Student: This site on acyl carrier protein mixes exposed hydrophobic side chains with acidic ones, so a binder has to cover greasy surface without stranding charges away from water. How does a nanobody manage that?

The target is: MSDVAKRVKEIIAEQLGVDEAQAVSEASFMDDLGADSLDTVELVMALEEEFDIEIPDEDAEKIQTVQDAIDYITEHT

The starting nanobody is: QLQLVESGGGLVQAGGSMRLSCAASRNIATYMVGWHRQAPGKQRELVAKILRDLTGYADSVKGRFTISRDNTKNTVYLQMNSLKVEDTAVYYCAATERYRPPEYWGQGTQVTVSS

This is the structural model for those sequences.
């Protein structure tokens, strides 16, 4: 697991209150991990802080799964 | 320092509407801003959050509350519609910078919904 992938999964698990084992790459934040829209906003900010990037709102709307987050961060760091 | 001042609270009948304002002492366009509330005997809960134009809501207020911002006035709003007695609480706005806590809090505004 890449360093980015590991850190992204840790952040997702912390922000959504799930075990890291639940944050499998295919998992949907809302459908599989129990996230609501508050969690999604907070997750976006947490990722921005961890990786020192800004995620435009239009891109943030496309980040729906663990893998989506990993891919996005990988491409922009 | 960032200072936040809430206003717009008061007494309203159930089914009514109210708009809260959170005025900031400086530009907050890059801050994540949230509205929290604390009812008597309950823990403070987050009800709405905005980051730029990305918004989120607690399930208990979804469809009834709308968070918005006007960056020309350094102000974040909470429009509350279809108010219920259960919405009675002190409402606080809180803001945090993208990179660095601390979280900045207002002093709160009381909202009382009567039946």
């Amino acid at each position: 697991m890449s360093d980015v992938a590991k850190r992204v999964k840790e952040i997702i698990a912390e922000q959504l209150g799930v075990d890291e084992a639940q944050a499998v790459s295919e998992a949907s934040f809302m459908d599989d991990l129990g996230a609501d829209s508050l969690d999604t906003v907070e997750l976006v900010m947490a990722l921005e802080e961890e990786f020192d990037i800004e995620i435009p709102d239009e891109d943030a709307e496309k980040i729906q799964t663990v893998q989506d987050a990993i891919d996005y961060i990988t491409e922009h760091t | 320092q960032l200072q936040l001042v809430e206003s717009g609270g008061g007494l309203v009948q159930a089914g009514g509407s109210m708009r809260l304002s959170c005025a900031a002492s400086r530009n907050i366009a890059t801050y994540m801003v949230g509205w929290h509330r604390q009812a008597p005997g309950k823990q403070r809960e987050l009800v709405a959050k905005i980051l730029r134009d990305l918004t989120g809501y607690a399930d208990s207020v979804k469809g009834r509350f709308t968070i918005s911002r006007d960056n020309t006035k350094n102000t974040v709003y909470l429009q509350m519609n279809s108010l219920k007695v259960e919405d009675t609480a002190v409402y606080y706005c809180a803001a945090t910078e993208r990179y660095r806590p601390p979280e900045y809090w207002g002093q709160g505004t009381q909202v009382t919904v009567s039946s």

Tutor: We can compare each candidate with the template, the best design so far. All structures and binding effects here are computed, not measured, and may be mistaken. Numbering runs sequentially along each chain and follows no antibody scheme.

Student: Would the R52P candidate, changed in CDR2, bind less well than the starting template?

Tutor: Yes, far less well, by prediction. Binder R52 forms salt bridges with target E48, E54 and D57 and hydrogen-bonds to the backbone of I55. Proline can do neither, which probably explains why no reliable binding arrangement emerges.

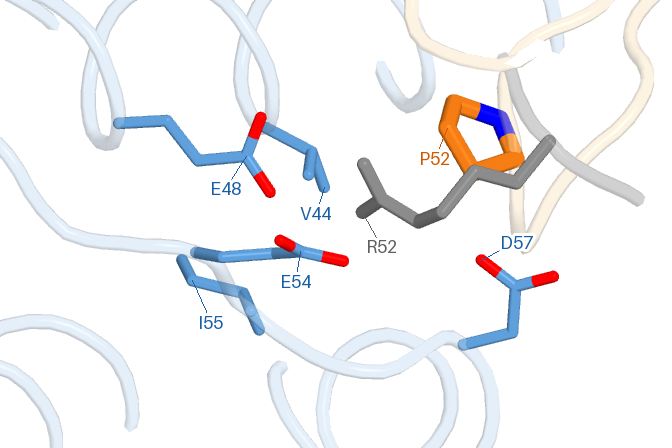
R52P laid onto the template's pose, with the old side chain gray, the new one orange and target V44, E48, E54, I55 and D57 blue. The close-ups each come from a single predicted structure, whose polar contacts are dashed; the description keeps to bonds found in a majority of the models.

Student: Would G56R, also in CDR2, outcompete the template?

Tutor: No, it is predicted to lose heavily. The glycine only grazes target S37, L38 and V41, and the arginine candidate cannot be placed with confidence. There may be no room for a side chain here.

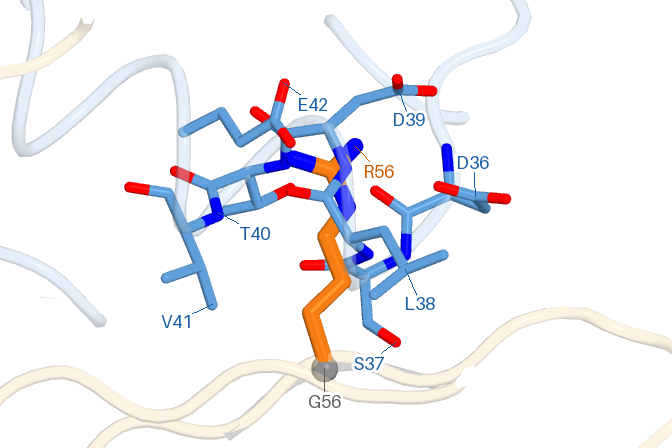
G56R laid onto the template's pose, beside target residues D36 to E42.

Student: Does K49R in CDR2 reduce binding?

Tutor: No, it increases predicted binding and joins the template. Like the lysine, the arginine rests against target V41 and E42 and forms a salt bridge with E42. It also contacts target L38 and hydrogen-bonds to its backbone, probably because the broad guanidinium group can serve several partners at once.

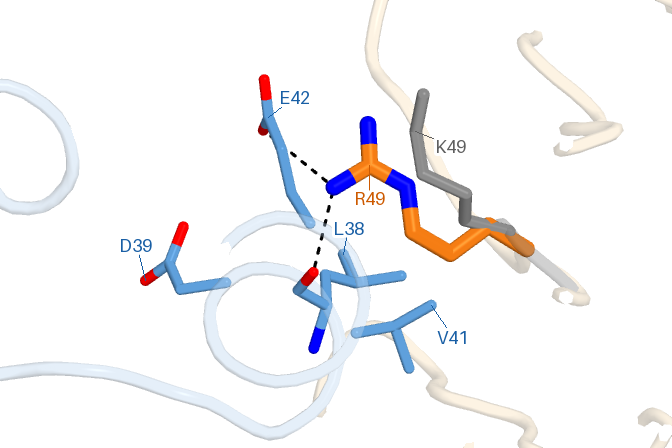
K49R with target L38, D39, V41 and E42.

Student: Would G56M bind less well than this new template?

Tutor: Yes, the expected loss is large. Glycine's light contact with target S37, L38 and V41 again gives way to an uncertain complex. Since a neutral side chain fares as poorly as a charged one, bulk or lost backbone freedom is the likelier cause.

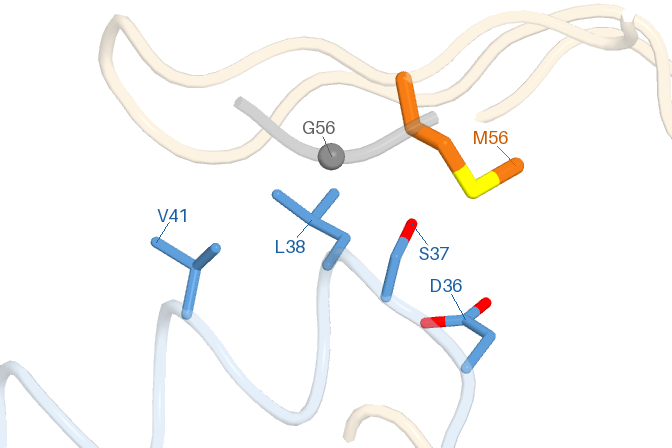
G56M with target D36, S37, L38 and V41.

Student: Would R52E beat the template to the target?

Tutor: No, it is predicted to fall far behind, with no dependable fit. Glutamate puts a negative charge where arginine pairs with target E48, E54 and D57, presumably turning attraction into repulsion. Nor can it donate the hydrogen bond to target I55.

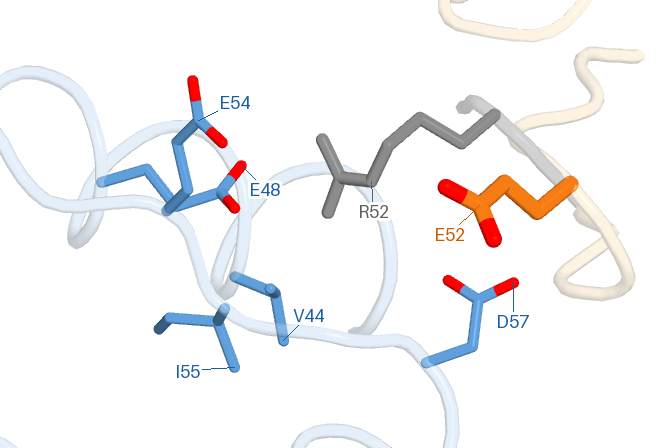
R52E with target V44, E48, E54, I55 and D57.

Student: Does T55E in CDR2 weaken binding?

Tutor: No, predicted binding holds, and the template keeps T55. Threonine skims target V41, while glutamate skims S37 and V41. The acid may be tolerated because it makes no contact with the target's carboxylates.

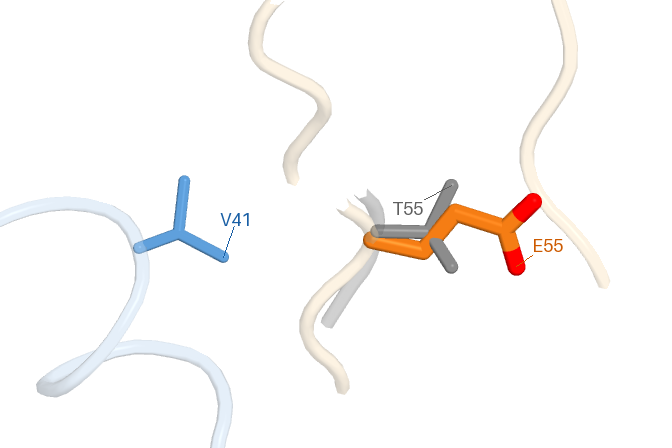
T55E beside target V41.

Student: Would T96K, in CDR3, bind less well than the template?

Tutor: No, it is expected to bind better, and it is carried forward. Threonine only brushes target M45, whereas lysine forms a salt bridge with target E42. That pairing apparently outweighs the loss of binder M32's contact with the same glutamate.

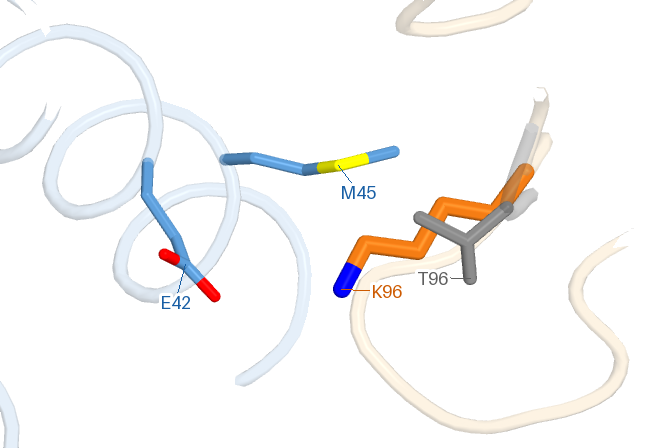
T96K with target E42 and M45.

Student: Would the neighbouring mutation, E97L, outcompete the template?

Tutor: No, it is predicted to lose. The glutamate has only marginal contact with target M45, and leucine has equally marginal contact with M45 and E49. These contacts do not explain the decline.

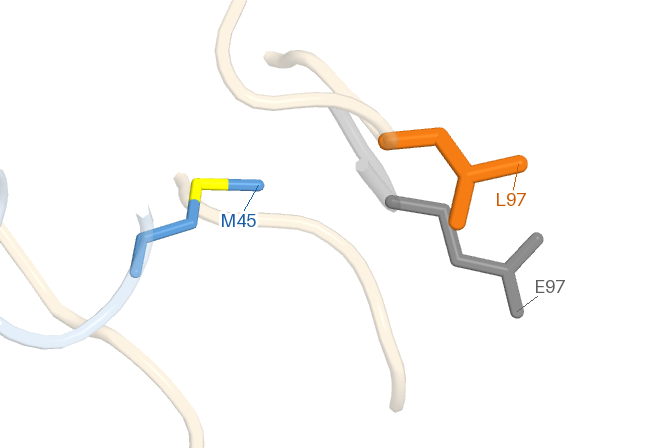
E97L beside target M45.

Student: Does the reversal R49K reduce binding?

Tutor: Yes, modelled binding drops, so R49 stays. Lysine keeps the salt bridge with target E42 but gives up the L38 backbone hydrogen bond and the packing against V41. Binder Y99 also loses contact with target E42. This suggests that arginine supplies more than charge here.

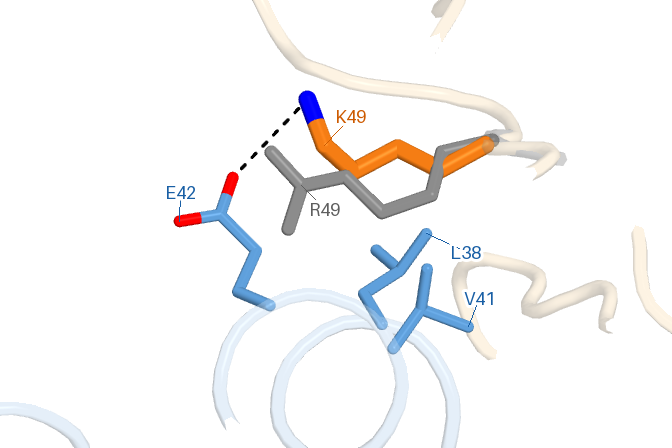
R49K with target L38, V41 and E42.

Student: Would L51V in CDR2 bind less well than the template?

Tutor: Yes, much less well in the prediction. Leucine lies against target M45, and the valine candidate has no trustworthy placement. Valine is hydrophobic too, but it is shorter and branches closer to the backbone, so reach or shape may matter.

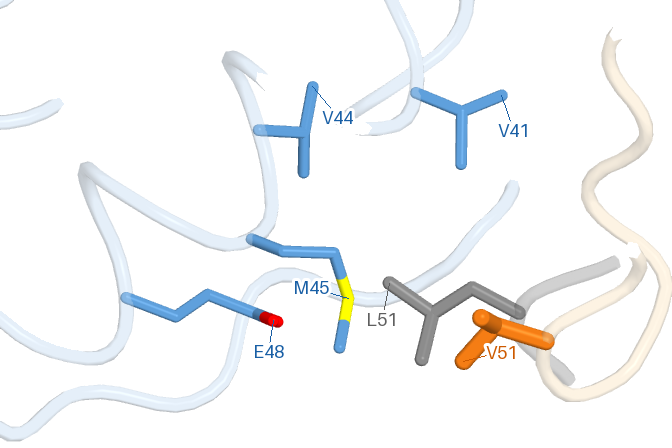
L51V with target V41, V44, M45 and E48.

Student: Would Y99V in CDR3 win against the template?

Tutor: Yes, it is predicted to, and it becomes the template. Tyrosine hydrogen-bonds to target Q15 and spreads over Q15, E42, M45, A46 and E49. Valine keeps M45, A46 and E49 and adds a backbone hydrogen bond to E49, while binder M32 gains contact with target V41 and E42. The smaller residue may let the surfaces settle together more closely.

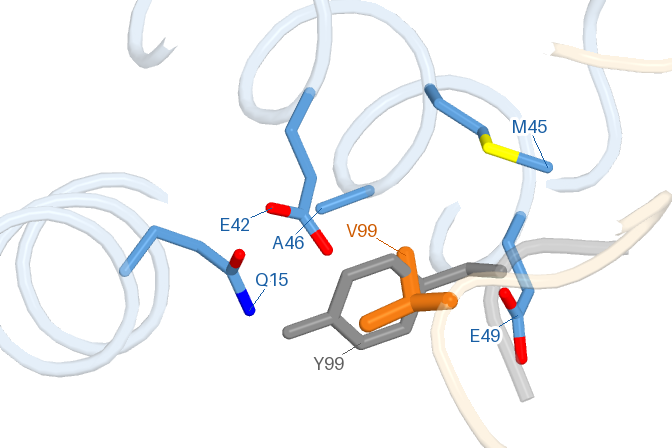
Y99V with target Q15, E42, M45, A46 and E49.

Student: Does L51N reduce binding?

Tutor: Yes, it lowers predicted binding. Leucine's packing against target M45 is replaced by glancing contacts with V41, M45, E48 and D57. A polar amide is a poor partner for methionine, though its leucine-like branching may explain why it costs less than valine.

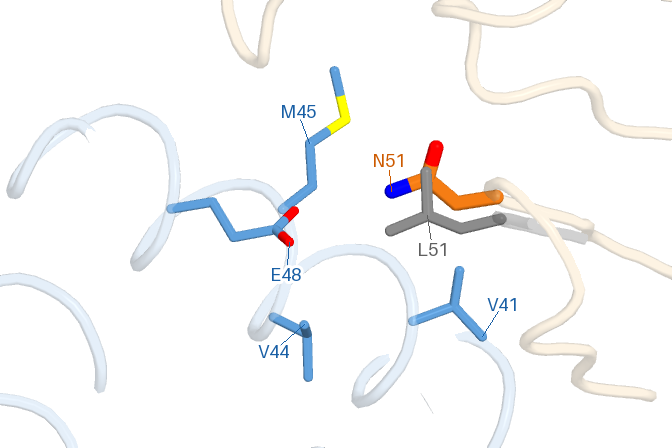
L51N with target V41, V44, M45 and E48.

Student: Would L51E bind less well than the template?

Tutor: Yes, the predicted drop is large, and no convincing complex forms. Swapping the leucine that covers target M45 for glutamate probably brings a negative charge onto hydrophobic surface, close to target E48.

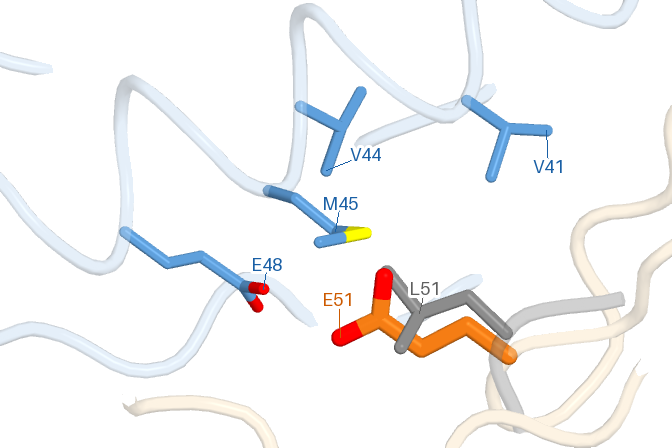
L51E with target V41, V44, M45 and E48.

Student: Would R98K in CDR3 outcompete the template?

Tutor: Plausibly not; they look evenly matched in the prediction, and R98 remains. Arginine lightly touches target M45 and E49. Lysine sits more firmly against E49, and binder K96 gains contact with target M45, but these shifts bring no clear benefit.

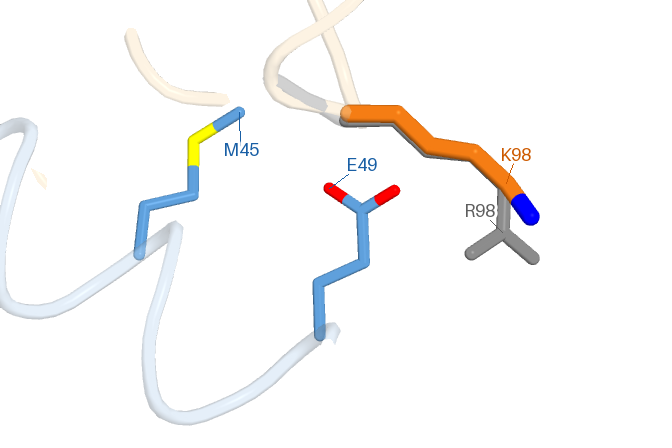
R98K with target M45 and E49.

Student: Does E97L reduce binding now that the template carries V99?

Tutor: No, computed binding holds, though the template keeps E97. Both glutamate and leucine merely graze target M45. The mutation's effect may depend on its neighbours, but the contacts do not show how.

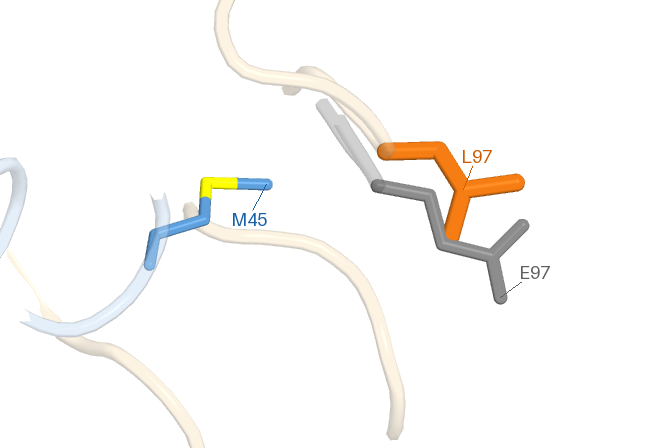
E97L next to target M45.

Student: Would L51A bind less well than the template?

Tutor: Yes, it is expected to bind far less well. Alanine loses leucine's hold on target M45 and makes only faint contact with V41 and D57. Its methyl group is probably too short to fill the space.

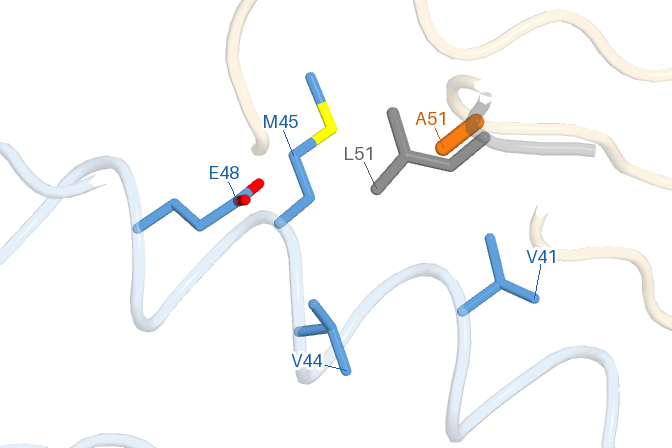
L51A with target V41, V44, M45 and E48.

Student: Which design comes out best overall?

Tutor: The K49R/T96K/Y99V candidate, which is predicted to bind far better than the start and has a confidently modelled interface.

Its sequence is: QLQLVESGGGLVQAGGSMRLSCAASRNIATYMVGWHRQAPGKQRELVARILRDLTGYADSVKGRFTISRDNTKNTVYLQMNSLKVEDTAVYYCAAKERVRPPEYWGQGTQVTVSS

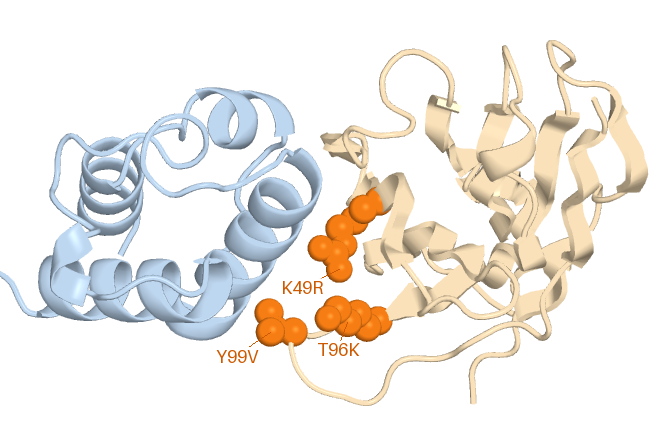
The whole final complex, with the target pale blue, the binder pale orange and the K49R/T96K/Y99V side chains as orange spheres.

Student: So what does this target want from a binder?

Tutor: The predictions favor positive side chains that reach its acids. Binder R52 pairs with target E48 and D57, binder R49 and K96 with target E42, and binder R100, which no candidate varies, with target E49. Arginine is preferred to lysine at binder position 49, where it also bonds to the target's backbone.

They also favor well-fitted hydrophobic side chains around target M45: leucine at binder position 51, and valine over tyrosine at 99. Binder M32, L46 and L54 cover more of the hydrophobic strip from target L38 to M45, though their importance is untested. Binder positions 55, 97 and 98 gain nothing from the substitutions tried.

The changes to avoid in the binder are bulky replacements for G56, proline or an acid at 52, and shorter, polar or acidic side chains at 51.